# Fitting a nanobody to a charged helical surface

A protein surface that mixes charged and greasy side chains poses two problems at once: hydrocarbon must be covered, and any charge taken out of water needs a new partner. This largely helical site on 5-formyltetrahydrofolate cyclo-ligase from Cytophagia presented both to a nanobody. All structures and binding effects described here were computed, not measured.

Target sequence: MNKKVLRSMFLEKRLTLTAEEHGRRNEQLLKHCQQFVNSRTSLKTAHIFVSMPEQNEPDTLKLIDWLIGEKQMSVLSSKTFYKERRLSHHKIINSTDFVLNPKGIPEPTNSALEDPKQIDIVFVPLISFDEQGNRIGYGAGLYDRFLKEVRSDCLKVGMAITPPLNTIDYTNEFDVSLDFCINHLGIYKF

Starting nanobody: EVQLVESGGGLVQTGDSLRLSCAASGSDETPDLSAWFRQAPGKQRELVARVLIDGSTDYADFAKVRFTISRDTAKQTVYLQMSSLRPEDTAVYYCAVILNDRAYWGQGTQVTVSS

Predicted starting complex, target first:
């Protein structure tokens, strides 16, 4: 099965989640992310995506505000350069510090570039994942390229609102492996 | 930006047929997945049918016999042919497409089936 077609089928399944169930799963996801971060004392800089509610993504808005306000972490997010297939990284001050780009995707308002080598933890958006740490992510390869630029000790943590699959059959040969995935059910180490 | 406009809904009687249309604008690309959903009063939104870019289709159990999804790529339009309509088919019907890993929705079209 074509990877693009497979991703679309998982995205369609995610769109069938009711608003109530999506909200319940995001409440548990937030709790598990907070537990994960609280169990660690060395995290100073996080990178996190800004969720789009109409896509039924894992919700990051409360987590962003918590990382900045309660954990007093520096938080980065990204702007996308589609033709170059790369990201640039920028500090944000809260979960509303965004402007929509021409594709309707929220991006940081700050134009100052940040070096990805400062990042201690990256929250990676997932469509799905398996018990071996393989993932189905968005198809542009942007996160795979980005994750090659961070330090080797940077934690790479997937965020999902779906249960893990048993095994993902198609290869993610060029995907960087994640260290953990967090969903509404818990924290998965790989 | 991709925009979807549904049409073809209305008030019909039990046993009637309707054809819903979903016209896409803002892109010449064929979606990876096109689907019809419905939401009845007081109920959650549910999948009715989908068609993939390769033409394969899948249906919810209630729709398998009575409904047919189809696509006209030249017109950038997805159809839902509904036959043998029943009062429980009363709902707002929504078109959705997934293109380049993003979902797009139409505004919905009302279907009301009287006994």
């Amino acid at each position: 099965m074509n990877k693009k077609v497979l991703r679309s089928m998982f995205l369609e399944k995610r769109l069938t989640l009711t608003a109530e169930e999506h909200g319940r799963r995001n409440e548990q996801l937030l709790k598990h992310c907070q537990q994960f971060v609280n169990s660690r004392t060395s995290l100073k800089t996080a990178h996190i995506f800004v969720s789009m509610p109409e896509q039924n993504e894992p919700d990051t808005l409360k987590l962003i505000d918590w990382l900045i306000g309660e954990k007093q972490m520096s938080v980065l997010s990204s702007k996308t350069f589609y033709k170059e297939r790369r990201l640039s990284h920028h500090k944000i001050i809260n979960s509303t510090d965004f402007v929509l780009n021409p594709k309707g995707i929220p991006e940081p308002t700050n134009s100052a570039l940040e070096d990805p080598k400062q990042i201690d933890i990256v929250f990676v958006p997932l469509i799905s994942f398996d018990e071996q740490g393989n993932r189905i992510g968005y198809g542009a390869g942007l996160y795979d390229r980005f994750l090659k630029e961070v330090r080797s000790d940077c934690l790479k943590v997937g965020m999902a609102i779906t249960p893990p699959l048993n095994t993902i059959d198609y290869t993610n040969e060029f995907d960087v492996s994640l260290d953990f995935c967090i969903n509404h059910l818990g924290i998965y180490k790989f | 930006e991709v925009q979807l406009v549904e049409s073809g809904g209305g008030l019909v009687q039990t046993g009637d047929s309707l054809r819903l249309s979903c016209a896409a604008s803002g892109s010449d690309e064929t979606p990876d997945l096109s689907a019809w959903f419905r939401q009845a009063p007081g109920k959650q939104r549910e999948l009715v049918a989908r068609v993939l870019i390769d033409g394969s289709t899948d249906y919810a159990d209630f729709a398998k016999v009575r409904f047919t999804i189809s696509r006209d790529t030249a017109k950038q339009t997805v159809y839902l042919q509904m036959s043998s309509l029943r009062p429980e088919d009363t709902a707002v019907y929504y078109c959705a497409v997934i293109l380049n890993d993003r979902a797009y929705w139409g505004q919905g079209t009302q279907v009301t089936v009287s006994s």

Numbering runs sequentially along each chain, without an antibody scheme. Every change was made in the nanobody, within its three binding loops, CDR1 to CDR3.

## Asp32Gly + Ile98Val

The predicted effect of Asp32Gly + Ile98Val on binding was strongly detrimental. In CDR1, Asp32 had formed a salt bridge with target Lys4, while Ile98 in CDR3 had rested against target Ser8, Leu11 and Glu12. Charge and bulk were removed together, and the variant could not be placed reliably.

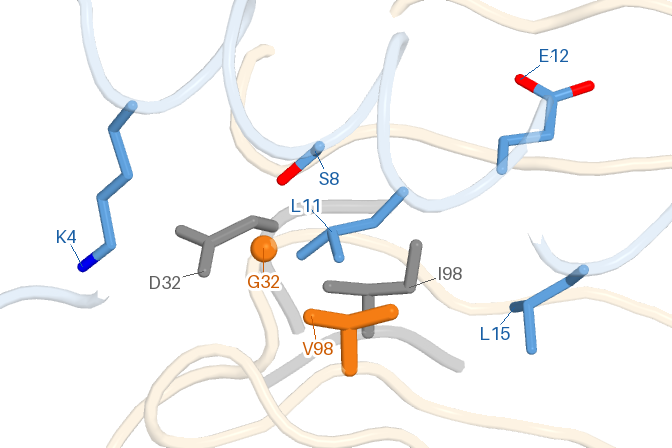
Ile98Val and Asp32Gly near target Lys4, Leu11 and Glu12, with old side chains gray, new ones orange and target residues blue. In every panel, a dashed line is a polar contact in that particular model; a bond that most other predictions lack is treated as absent in the text.

## Arg50His + Leu52Thr + Ile53Glu + Asp101Lys

Modeling suggested that these four changes greatly loosened binding, leaving no dependable complex. In CDR2, Arg50 had paired with target Glu12, Leu52 had covered target Val5 and Met9, and Ile53 had grazed Val5. In CDR3, Asp101 had paired with target Arg7, so lysine there plausibly replaced attraction with repulsion.

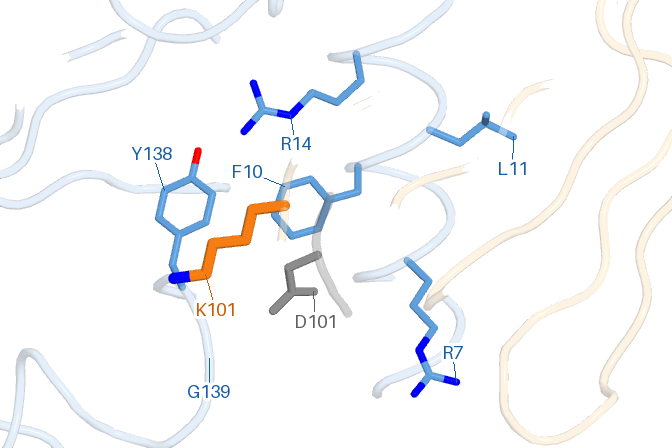
Asp101Lys beside target Arg7, Tyr138 and Gly139.

## Leu33Trp + Ile98Val

This pair was predicted to be highly unfavorable. Leu33 in CDR1 had lain against target Ser8, Met9 and Glu12, sharing part of that helix with Ile98. One side chain grew as the other shrank, but without a credible structure neither could be blamed.

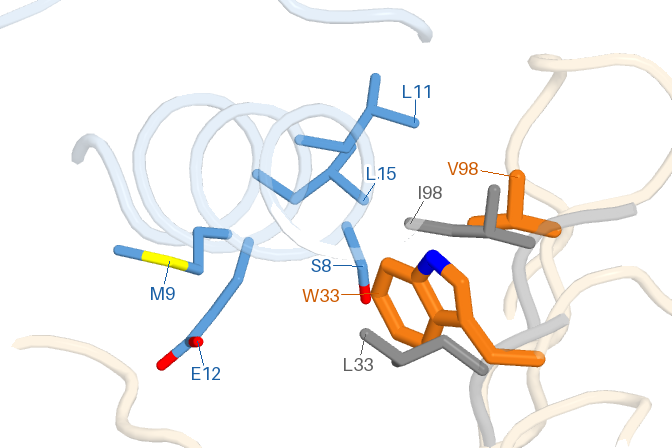
Leu33Trp and Ile98Val with target Ser8, Leu11, Glu12 and Leu15.

## Leu33Ser + Ala103Met

Relative to the starting design, Leu33Ser + Ala103Met made the modeled interaction much weaker. Serine offered little of leucine's nonpolar surface, and methionine may have crowded the spot where Ala103 of CDR3 met target Leu15. The variant's placement was too uncertain to confirm either idea.

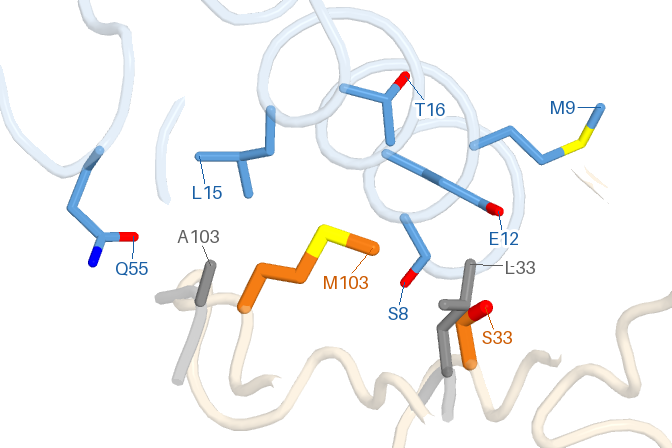
Ala103Met and Leu33Ser near target Met9, Leu15 and Gln55.

## Leu33Asp + Leu52Phe + Asp101Ala + Arg102Val

Much worse binding was the forecast for this combination, which yielded no trustworthy arrangement. It put an acid near target Glu12, enlarged the residue covering target Met9 and removed the acid facing target Arg7. It also replaced CDR3's Arg102, which had hydrogen-bonded to the backbone of target Lys103.

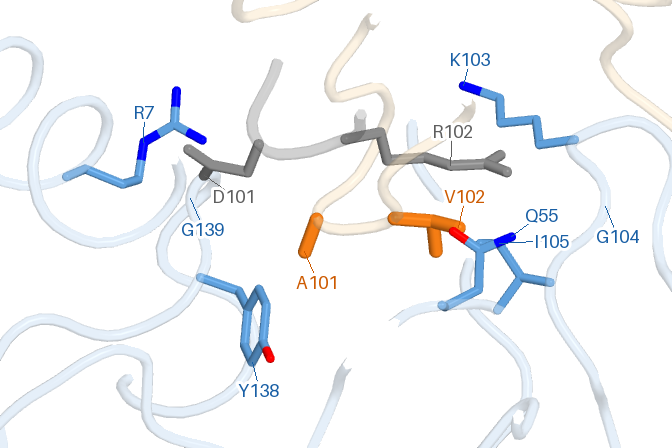
Asp101Ala and Arg102Val near target Arg7, Gln55 and Lys103.

## Thr30Ile + Leu33Trp

This CDR1 variant was judged better in predicted binding than the start, and both changes were kept. Trp33 lay against target Glu12 and Leu15 and hydrogen-bonded to Glu12. An indole can cover hydrocarbon while donating a hydrogen bond, which probably suited this mixed patch. Framework Gln44 also reached the backbone of target Ala19, although Asp32 lost its salt bridge. Position 30 made no lasting contact before or after, and its contribution was not isolated.

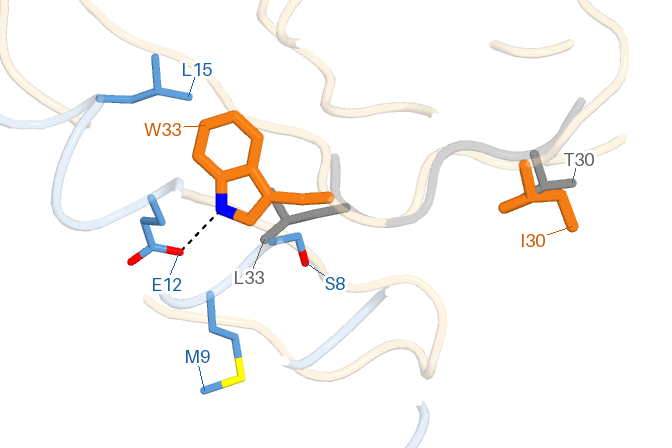
Leu33Trp and Thr30Ile, shown with target Ser8, Met9, Glu12 and Leu15.

## Asp32Gly + Arg102His

The computed effect of this pair was severely detrimental against the best design so far. Gly32 lost touch with target Lys4, which paired with nanobody Glu29 instead. His102 traded the hydrogen bond to target Lys103 for one to target Gln55. Nanobody Gln44 and Asp101 also lost their bonds to the target backbone, suggesting poorer seating overall.

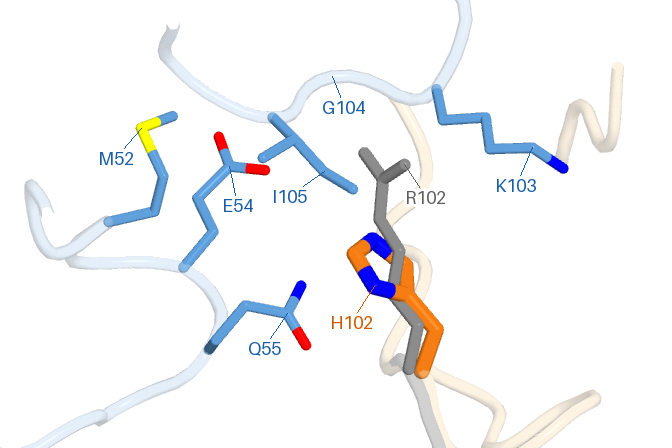
Arg102His near target Gln55 and Lys103.

## Asp32Gly + Asp58Lys + Ile98Val + Arg102His

The model indicated that these four changes tightened binding, and all were carried forward. In CDR2, Asp58 had sat near target Glu12, acid against acid, whereas Lys58 formed a salt bridge with it. The backbone of Gly32 hydrogen-bonded to target Ser8, and His102 engaged both target Gln55 and Lys103. Val98 only brushed target Leu11 and Leu15.

Asp58Lys and Ile98Val alone distinguished this variant from the previous one. Turning repulsion into attraction was the likelier explanation, although the two were not separated.

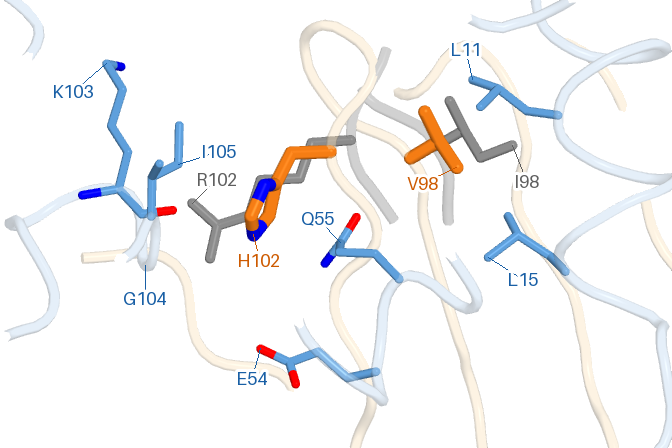
Arg102His and Ile98Val with target Leu11, Leu15, Gln55 and Lys103.

## Arg50His + Lys58Arg

The prediction for this pair was decidedly unfavorable. His50 still touched target Glu12 but formed no salt bridge, as expected of a shorter, mostly neutral side chain. Arg58 kept its charge yet made no stable contact, and Trp33 lost its hydrogen bond to Glu12. Stripping that carboxylate of its polar partners probably accounted for the decline.

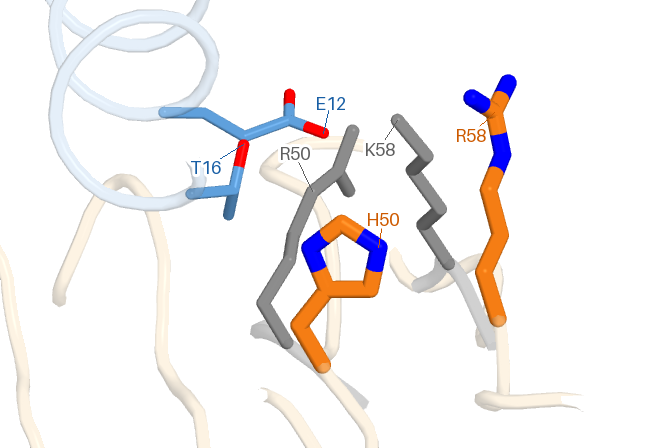
Arg50His and Lys58Arg beside target Glu12 and Thr16.

## Val98Phe + Asp101Asn

These changes made the predicted interaction far weaker than in the best design so far, and its geometry uncertain. Asp101 had paired with target Arg7, nestled against target Ile127 and Tyr138, and hydrogen-bonded to the backbone of target Gly139. Asparagine preserved its size without its charge, while phenylalanine may have been too bulky beside target Leu11.

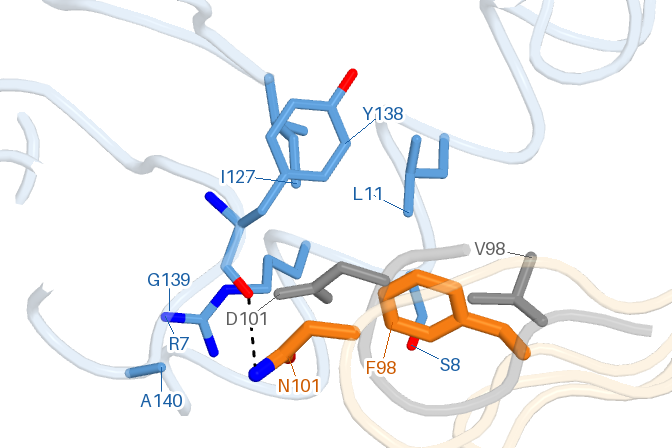
Asp101Asn and Val98Phe near target Arg7, Leu11 and Tyr138.

## Trp33Leu + Asp101Gly + His102Leu + Ala103Thr

For this set, much poorer binding looked likely, and no convincing complex emerged. It removed side chains that had bonded to target Glu12, Arg7 and Gln55, and put a branched residue beside target Leu15. The individual costs could not be disentangled.

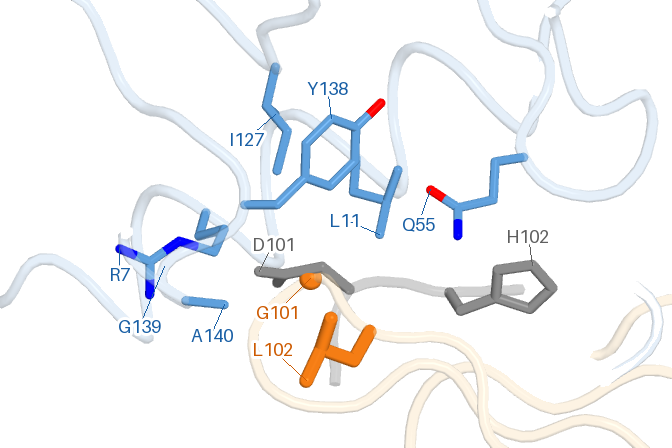
Asp101Gly and His102Leu near target Arg7, Gln55 and Tyr138.

## Trp33Leu + Val98Ile + Asp101Ser + His102Arg

This variant's modeled binding was rated far worse than that of the best design so far. Leu33 touched target Glu12, Ile98 met target Leu11 and Arg102 lay against target Gln55, but the hydrogen bonds from Trp33 and His102 to Glu12 and Gln55 were gone. Ser101 retained target Tyr138 while losing Arg7 and Gly139. Contact alone apparently could not replace polar pairing.

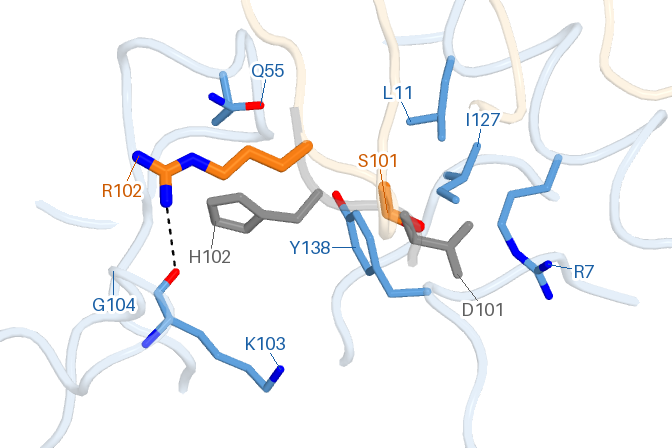
Asp101Ser and His102Arg with target Arg7, Gln55, Lys103 and Tyr138.

## Arg50Pro + Asp101Glu

The expected effect of this pair on binding was very damaging, and no reliable placement was found. Proline removed a salt bridge to target Glu12 and may have distorted the nanobody backbone. Glutamate kept the charge that had suited target Arg7 but added length, whose cost could not be judged separately.

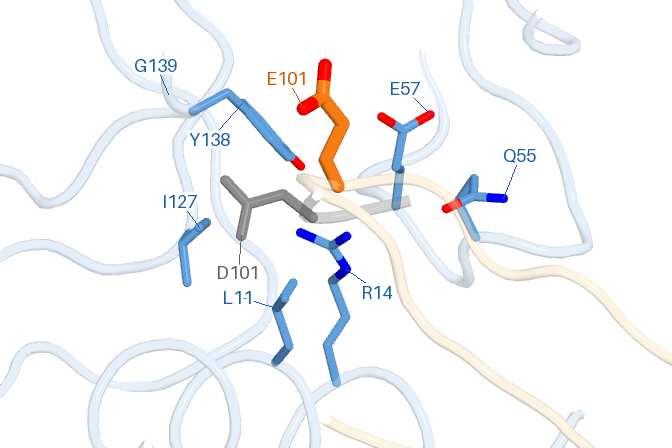
Asp101Glu, laid onto the earlier design's pose, near target Ile127, Tyr138 and Gly139.

## Asp28Thr + Ile53Tyr

Modeling suggested that this pair tightened binding, and both changes were retained. Tyr53 lay against target Lys4, as isoleucine had, while position 28 in CDR1 had no persistent target contact in either form. An aromatic ring can suit lysine's long, charged side chain, but the unchanged contacts did not explain the gain.

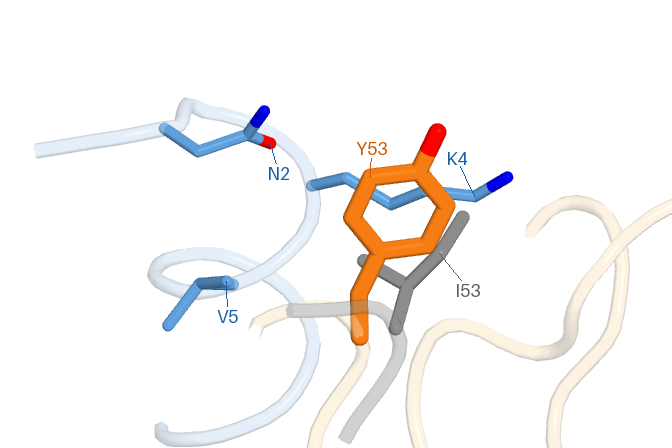
Ile53Tyr beside target Asn2, Lys4 and Val5.

## Tyr53Ile + Ala103Ser

This pair was predicted to be strongly unfavorable. Ile53 still met target Lys4. Ser103 kept its backbone hydrogen bond to target Gln55 and added another, but lost contact with target Leu15. Framework Gln44 lost its bonds to target Ala19 and Glu20, and Leu47 left target Thr16. The added hydrogen bond evidently did not offset the combined losses.

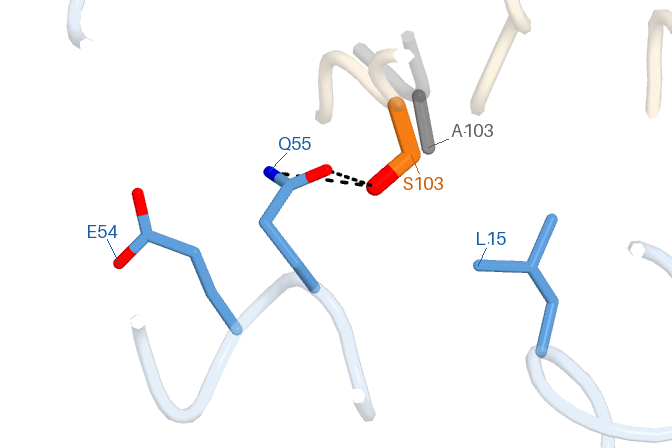
Ala103Ser with target Leu15, Glu54 and Gln55.

## What this target wants from a binder

The best design overall carried Asp28Thr + Thr30Ile + Asp32Gly + Leu33Trp + Ile53Tyr + Asp58Lys + Ile98Val + Arg102His. It was predicted to bind far better than the start, with a confidently modeled interface.

Final nanobody: EVQLVESGGGLVQTGDSLRLSCAASGSTEIPGWSAWFRQAPGKQRELVARVLYDGSTKYADFAKVRFTISRDTAKQTVYLQMSSLRPEDTAVYYCAVVLNDHAYWGQGTQVTVSS

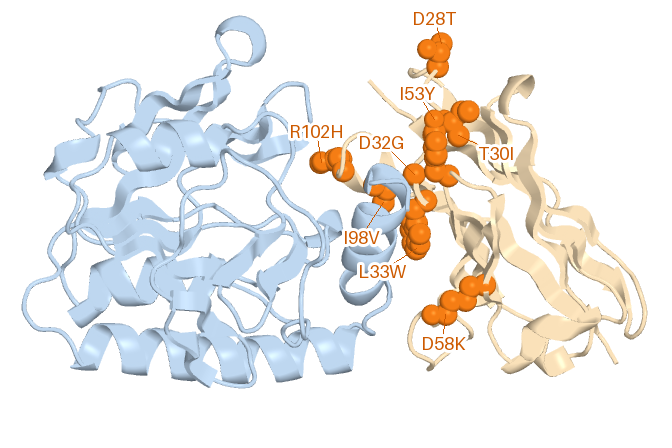
The final complex, with the target pale blue, the nanobody pale orange and side chains that differ from the start as orange spheres.

The predictions favored surrounding target Glu12 with complementary partners: positive Arg50 and Lys58, plus Trp33, which also covered target Leu15. They favored aspartate at nanobody position 101, between target Arg7 and Gly139. Every variant replacing it fared much worse, though always with other changes present.

Around these anchors, the favored nanobody placed Tyr53 against target Lys4, Leu52 against target Met9, small nonpolar Ala103 against target Leu15, and hydrogen-bonding His102 against target Gln55. Framework Phe37, Gln44 and Leu47 extended the interface from target Thr16 to Glu20.

The predictions argued against acids near target Glu12, against removing its positive partners, and against trading nonpolar cover at target Leu15 for extra polarity. Context mattered too: Gly32, Val98 and His102 each appeared in both gains and losses, so they were favored only in combination.